The binder in this study covers a patch of β-strands and flanking loops on a serine/threonine protein kinase from Cyanobacteriota. The surface is rich in aromatic side chains, mostly tyrosines, with aliphatic and charged groups among them. Every structure and binding outcome described here is a computational prediction rather than a measurement.

The target sequence: MKIISYTIAALLTTLPVNVATQAIAKDPPAATYQPGFWQPIARFNTKKPVEIKLINNTTIPLEYDLTGVEIITPETLAPGNTSTLKNFGDSAYIVVYYQTPVDVDNPFTLKFNVNVSDNNVVTVTIEKAEPSFFGHRAINLQQNGAIYFY

The starting design, a helical minibinder of 69 residues: DERERRLIEAFRSEWRGENGDFAERFARKAERGAKSLAARRRLVADFARRLPPPDGNALLRIYEEYLRR

The binder meets the target with its third and fourth helices and the loop between them. On helix 3, R41 forms a salt bridge with the target's E63 and lies against its Y97, while A45 and R49 rest on its Y93. In the loop, the backbone of L51 hydrogen-bonds to target Y150. Helix 4 begins with P53 and P54 against target W38, continues with a hydrogen-bonding N57, and then gathers L60, R61 and E64 around target R137.

Each step makes one or more substitutions in the template, meaning the best design so far, and is judged against it. Substitutions are always in the binder.

Step 1 makes F22L, and predicted binding is stronger. Position 22 is on helix 2, where neither phenylalanine nor leucine keeps up a contact with the target. The binder does settle into a different pose. The smaller side chain may change how the helices fit together, but no direct contact explains the gain. F22L is carried forward in the new template.

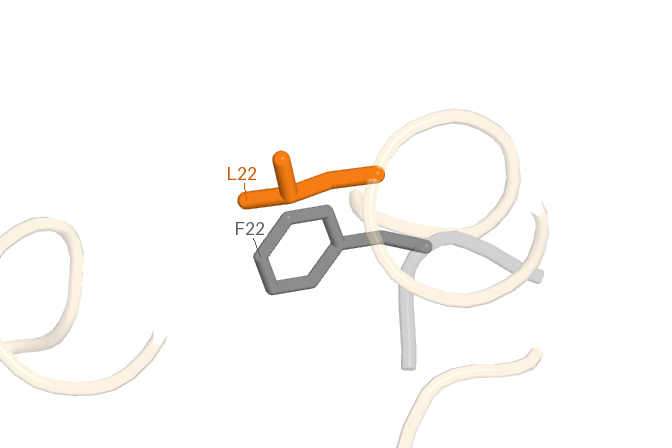
F22L with the old binder laid onto the new pose, the old side chain gray and the new one orange; target residues, blue in close-ups, are too distant to appear here. Throughout, dashed lines are the polar contacts of just the one model drawn; some don't hold up in repeat predictions, and the text doesn't count them.

Step 2, E65D, leaves predicted binding about where it was. This shortens an acidic side chain on helix 4 by one carbon and keeps its charge. Neither version engages the target steadily, which fits the neutral result even though the pose moves. The template keeps E65.

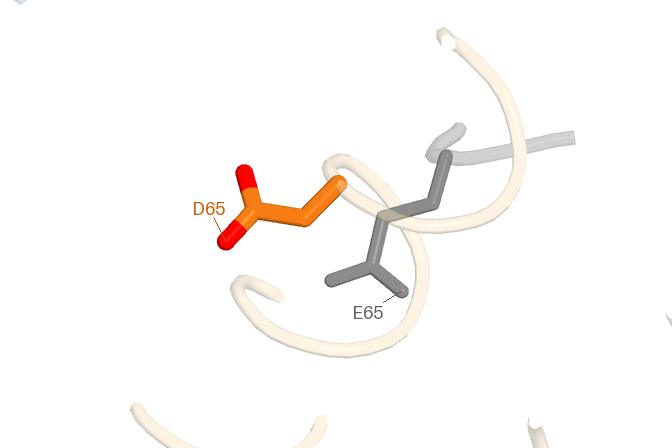
E65D, with no target residue near enough to draw.

Step 3 combines G20L with E65D and comes out far behind in the prediction. Neither G20, on helix 2, nor E65 has a lasting target contact in the template, yet the variant cannot be placed on the target with confidence. Since E65D alone makes little difference, the loss seems to involve leucine 20 in this particular combination. The contacts do not say why.

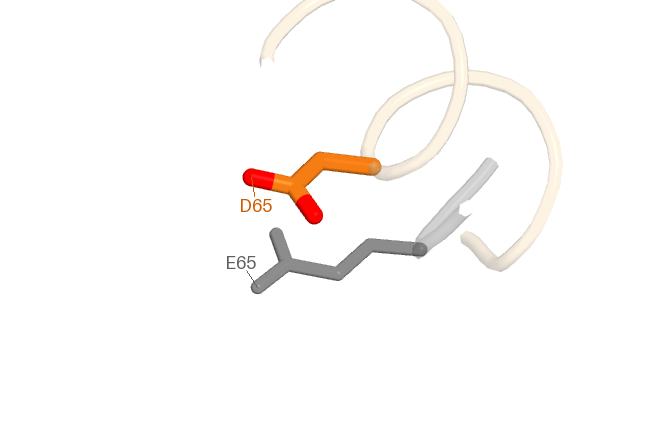
E65D in the double variant, laid onto the template's pose, with no target residue in range.

In step 4, L60F and E64G together are predicted to impair binding severely. In the template, L60 sits against target V95 and R137, while E64 forms a salt bridge with that arginine and a hydrogen bond to target Y98. The variant has no reliable docked position. Phenylalanine adds bulk, and glycine both removes the charge and tends to loosen a helix, so either could contribute.

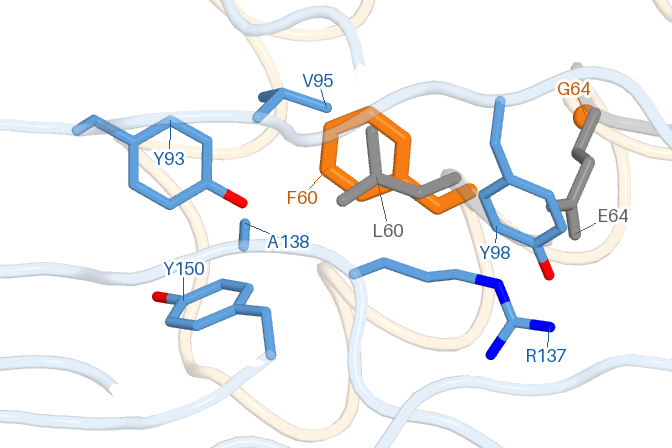
L60F and E64G laid onto the template's pose, near target V95, Y98 and R137.

Step 5 pairs R49W with N57M, and predicted binding is much weaker. R49 normally leans on target Y93. N57 lies against target F134 and Y150, and hydrogen-bonds to R137 and to the backbone of G135 and Y150. Methionine has no amide with which to reproduce those bonds, and tryptophan puts a broad, rigid ring where a flexible chain was. No convincing complex emerges, and the two effects cannot be separated here.

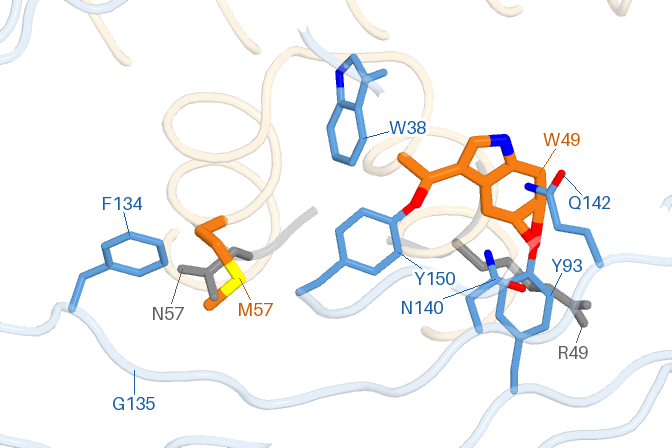
R49W and N57M, with target residues including Y93, F134, G135 and Y150.

Step 6 tries L60F alone, which is computed to be strongly unfavorable. Even with E64 in place, the binder's position becomes uncertain. Both side chains are hydrophobic, so the likely issue is shape: the space beside target V95 and R137 appears to suit a branched leucine better than a large, flat ring. This substitution would be enough to account for the loss in step 4.

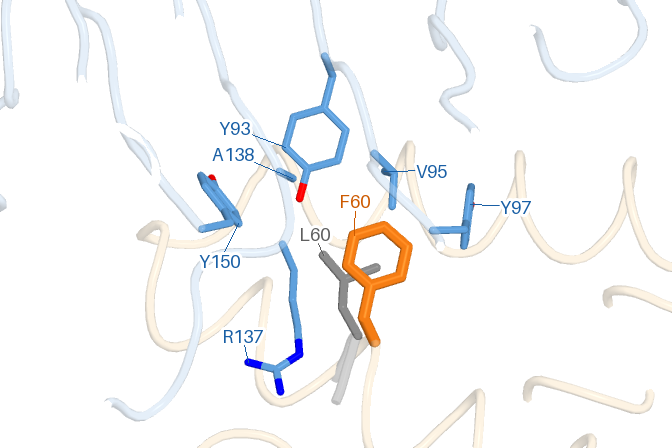
L60F overlaid on the template's pose, among target Y93, V95, Y97 and R137.

With N57Q, step 7 falls far behind the template in the prediction. Glutamine offers the same amide as asparagine, one carbon farther out, but the variant finds no well-defined binding mode. The backbone groups of target G135 and Y150 have little freedom to follow a displaced partner. It therefore seems that the reach of N57 matters along with its polarity.

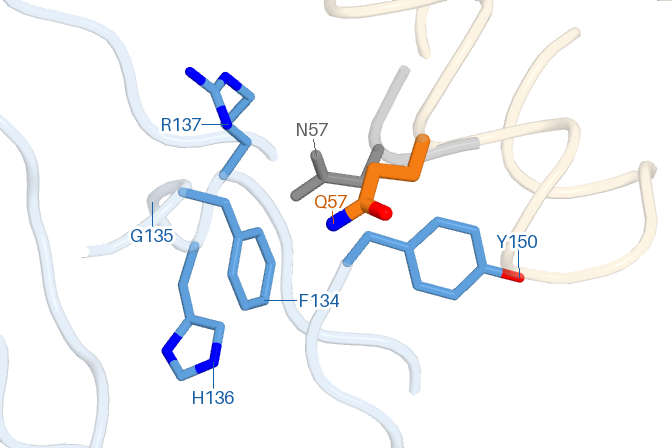
N57Q on the template's pose, beside target F134, G135, R137 and Y150.

Step 8 introduces R41F and A45M, and is predicted to impair binding greatly. Phenylalanine might in principle lie against target Y97 as R41 does, but it cannot pair with the charge of target E63. One helical turn along, methionine needs much more room than the alanine that nestles against target Y93. Either change could explain why the prediction no longer settles on a complex.

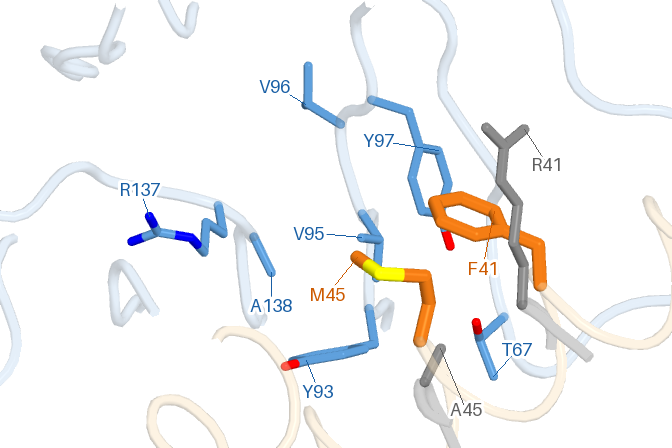
R41F and A45M laid onto the template's pose, facing target Y93, V95 and Y97.

Step 9 is R42L, and its predicted binding is far weaker. In the template, this helix 3 arginine lies against the target's D65 and forms a salt bridge with it. Leucine is shorter and uncharged, a poor neighbor for a carboxylate, and with it the binder has no dependable placement. This acidic spot appears to call for a positive, hydrogen-bonding partner.

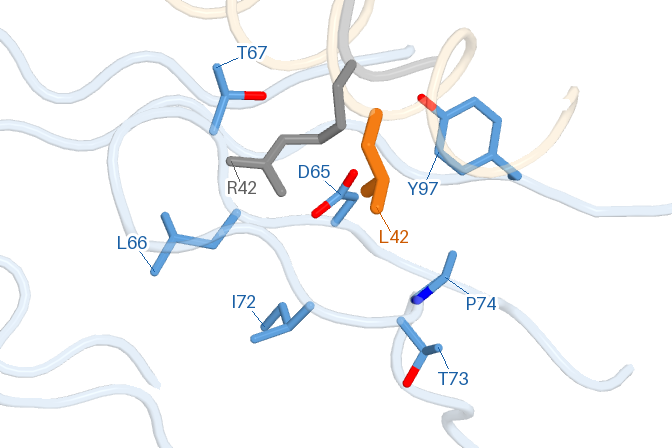
R42L on the template's pose, with target D65, L66, T67 and I72 nearby.

R41Q, in step 10, is computed to be highly unfavorable. The arginine's contacts with target E63 and Y97 give way to a complex too uncertain to interpret. Glutamine remains polar, but it has no charge and offers a shorter stretch of carbon chain to the tyrosine ring. The result does not distinguish lost packing from lost charge.

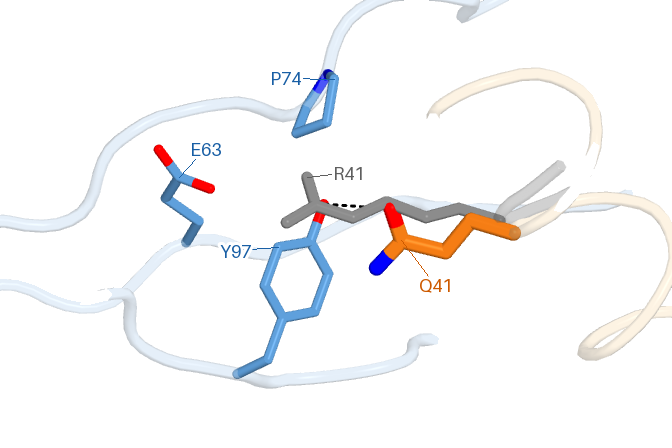
R41Q with target E63, P74 and Y97.

Step 11 makes D46E and comes out well behind in the prediction, a large loss. On helix 3, D46 only grazes target T67, and the glutamate just brushes target G68. The more telling change is a turn away: the pose shifts, and binder R42 loses its salt bridge with target D65. A modest extension at the edge of the interface may thus do its damage by unsettling a neighbor.

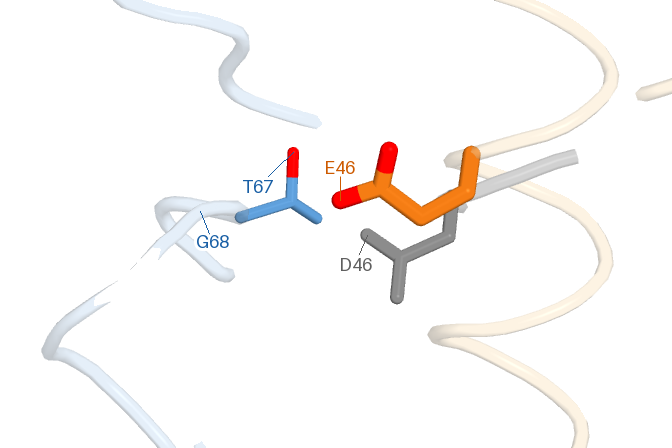
D46E next to target T67 and G68.

In step 12, R41M and R61E give weaker predicted binding. The binder still docks, in an altered pose. Methionine keeps the contact with target Y97, as a long, flexible side chain can, but gives up the salt bridge to target E63. Glutamate 61 stays against target R137 and adds a salt bridge to it. Attractive as that pairing looks, the combination is a net loss, and neither substitution's share is isolated.

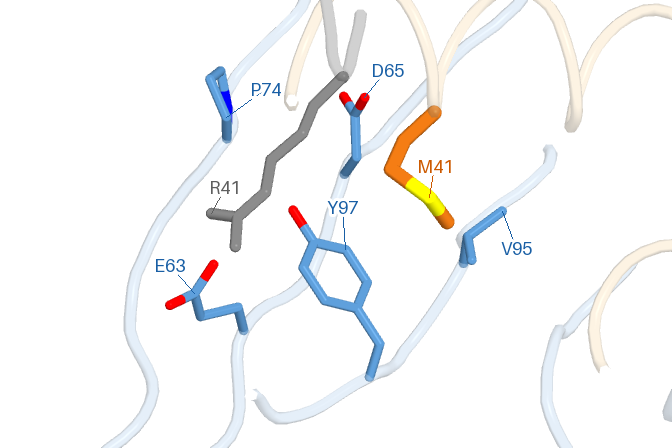
R41M in the double variant, with target E63, D65, P74, V95 and Y97.

Step 13 makes R49L, which is predicted to impair binding sharply. Arginine at this helix 3 position rests on target Y93, whereas the leucine variant yields no trustworthy pose. A tyrosine contact can look like an invitation for any hydrophobic residue. However, arginine has a longer reach and a flat, positive tip that suits aromatic rings, and those are plausibly what leucine lacks.

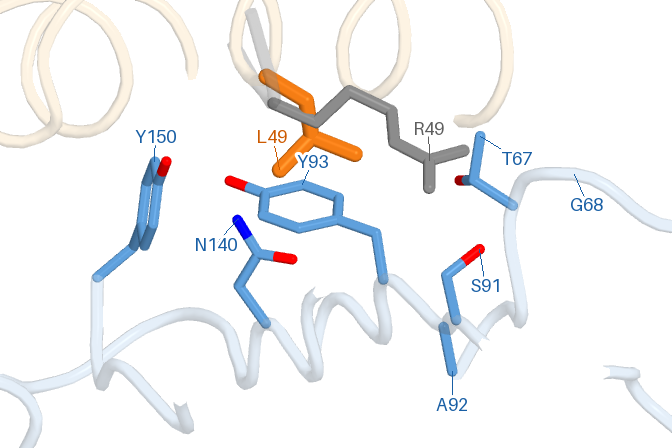
R49L overlaid on the template's pose, near target S91, Y93 and Y150.

Step 14 joins R49L and L60F, and predicted binding is again much weaker. The pair alters the contact with target Y93 on one helix and those with target V95 and R137 on the other. Each substitution alone leaves the docking unresolved, and so do both together, with no sign that one compensates for the other.

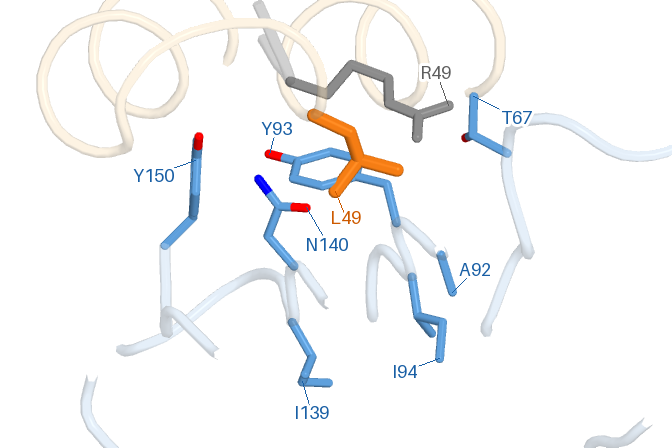
R49L in the double variant, laid onto the template's pose beside target Y93, N140 and Y150.

W15V and L37P, in step 15, are computed to be very unfavorable. Neither W15, in a loop, nor L37, on helix 3, holds a steady contact with the target, so the loss of a credible pose has no direct explanation at the interface. The binder's own fold may suffer, since valine removes much of the tryptophan's bulk and proline restricts the backbone.

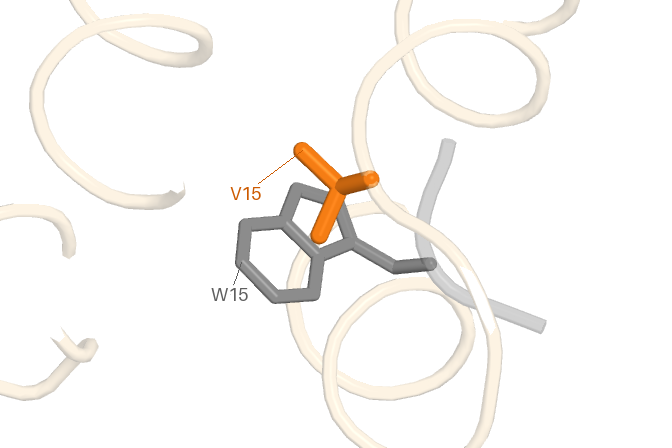
W15V on the template's pose, with no target residue close enough to show.

Step 16, A48G, lands far behind in the prediction. The alanine makes only glancing contact with target Y93 and Y150, yet without its methyl group the binder has no clear seat on the target. Such light contacts hardly explain so large an effect. Glycine's flexibility may instead weaken helix 3 near the loop that meets target Y150.

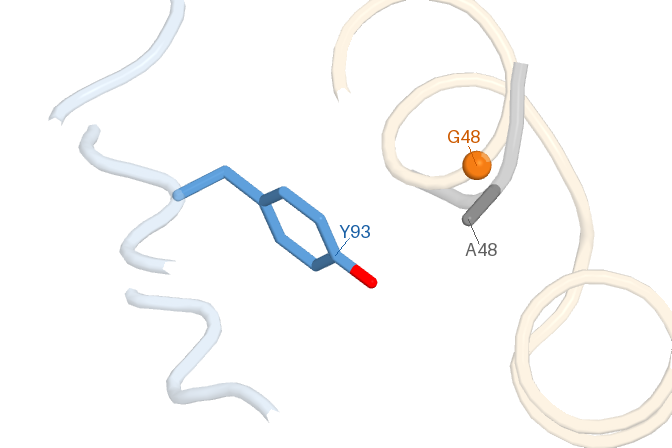
A48G laid onto the template's pose, beside target Y93.

Step 17 brings R41Y and G56R, and predicted binding is substantially weaker, with no pose that can be trusted. Tyrosine replaces the flexible, charged side chain that meets target E63 and Y97 with a rigid, neutral ring. On helix 4, G56 just skims target Y150, so an arginine there could be crowded. The loss may come from either position or both.

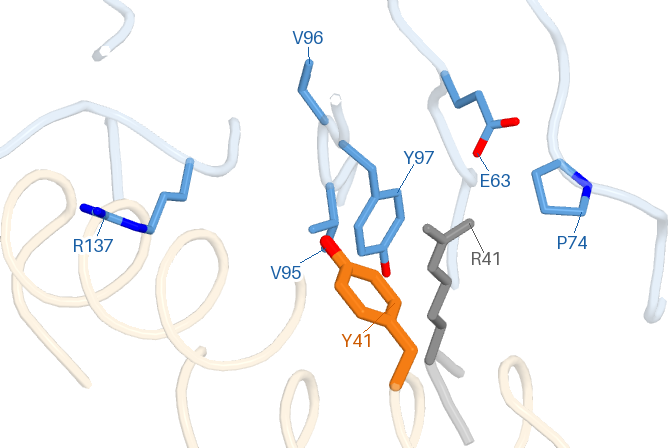
R41Y on the template's pose, with target residues including E63, P74 and Y97.

In step 18, L51I is predicted to impair binding heavily. This loop residue hydrogen-bonds to target Y150 through its backbone, which might make the side chain seem interchangeable, but the isoleucine variant cannot be reliably positioned. Isoleucine branches closer to the backbone than leucine does, and may disfavor the loop shape that presents the bond. The template still carries only F22L.

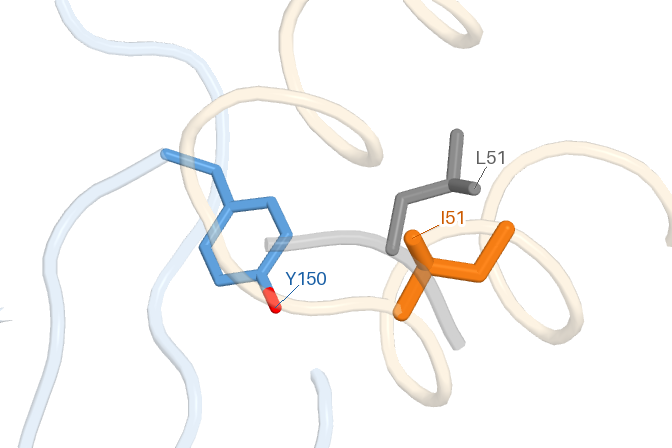
L51I overlaid on the template's pose, next to target Y150.

Step 19 combines G20L with S36T and comes out far ahead in the prediction. Neither position 20, on helix 2, nor position 36, in a loop, contacts the target steadily before or after. The pose changes, though, and binder R42 gains a hydrogen bond to the backbone of target L66 along with packing against T67 and I72. Meanwhile, binder R41 loses its salt bridge with target E63, and target R137 loses its hydrogen bond with N57 and its salt bridge with E64.

The substitutions probably act through the binder's own structure, seating R42 more fully against the target. Neither can take the credit alone: S36T is never tried by itself, and G20L is also part of the strongly unfavorable pair in step 3. Both are carried forward.

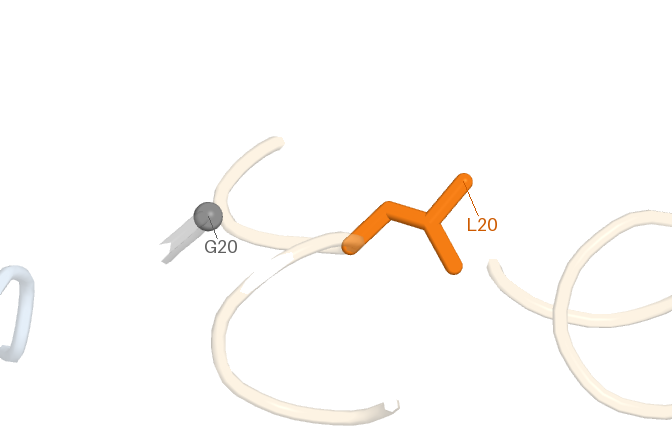
G20L with the old binder laid onto the new pose, and no target residue within drawing distance.

The best design overall carries G20L, F22L and S36T. Its predicted binding is far stronger than that of the start, and its interface is modelled with confidence.

The final sequence: DERERRLIEAFRSEWRGENLDLAERFARKAERGAKTLAARRRLVADFARRLPPPDGNALLRIYEEYLRR

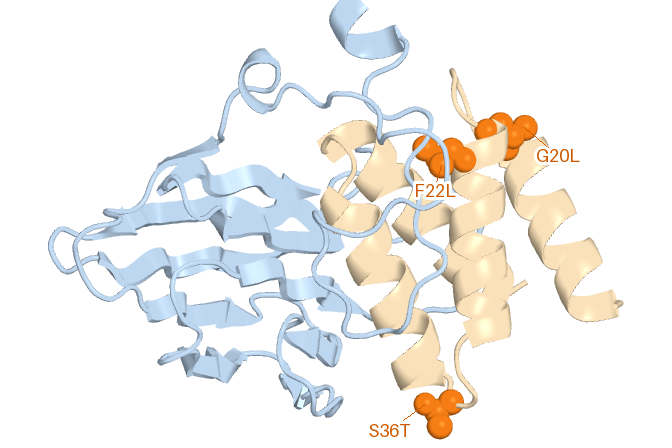
The final complex, with the target pale blue, the binder pale orange and the side chains of G20L, F22L and S36T as orange spheres.

For this target, the predictions favor a helix 3 that mixes long arginines with small alanines. R42 pairs with the target's D65, hydrogen-bonds to the backbone of its L66, V69 and I71, and lies against its T67 and I72. R41 rests on target Y97, while R49 rests on target Y93 and hydrogen-bonds to S91. Leucine at 42 or 49, or glutamine at 41, is a poor replacement. A38 and A45 fit against target P74 and Y93 respectively, and nearby the predictions prefer aspartate to glutamate at 46 and alanine to glycine at 48.

Through the loop and helix 4, they favor a close match of shape. The binder's L51 presents its backbone to target Y150, and prolines 52 to 54 cover the aromatic patch around target W38. Position 57 is best served by asparagine's short amide, bonded to the backbone of target G135 and Y150, and position 60 by leucine against target V95 and R137. Even the close relatives L51I, N57Q and L60F are worth avoiding. Farther along, R61, E64 and R68 meet the target's R137, Y97 and T100 respectively.

Salt bridges appear to differ in value, since the best design keeps the one to target D65 while doing without those to E63 and R137. What the predictions favor overall is keeping the contacting side chains as they are and adjusting the scaffold behind them, judging each combination as a whole.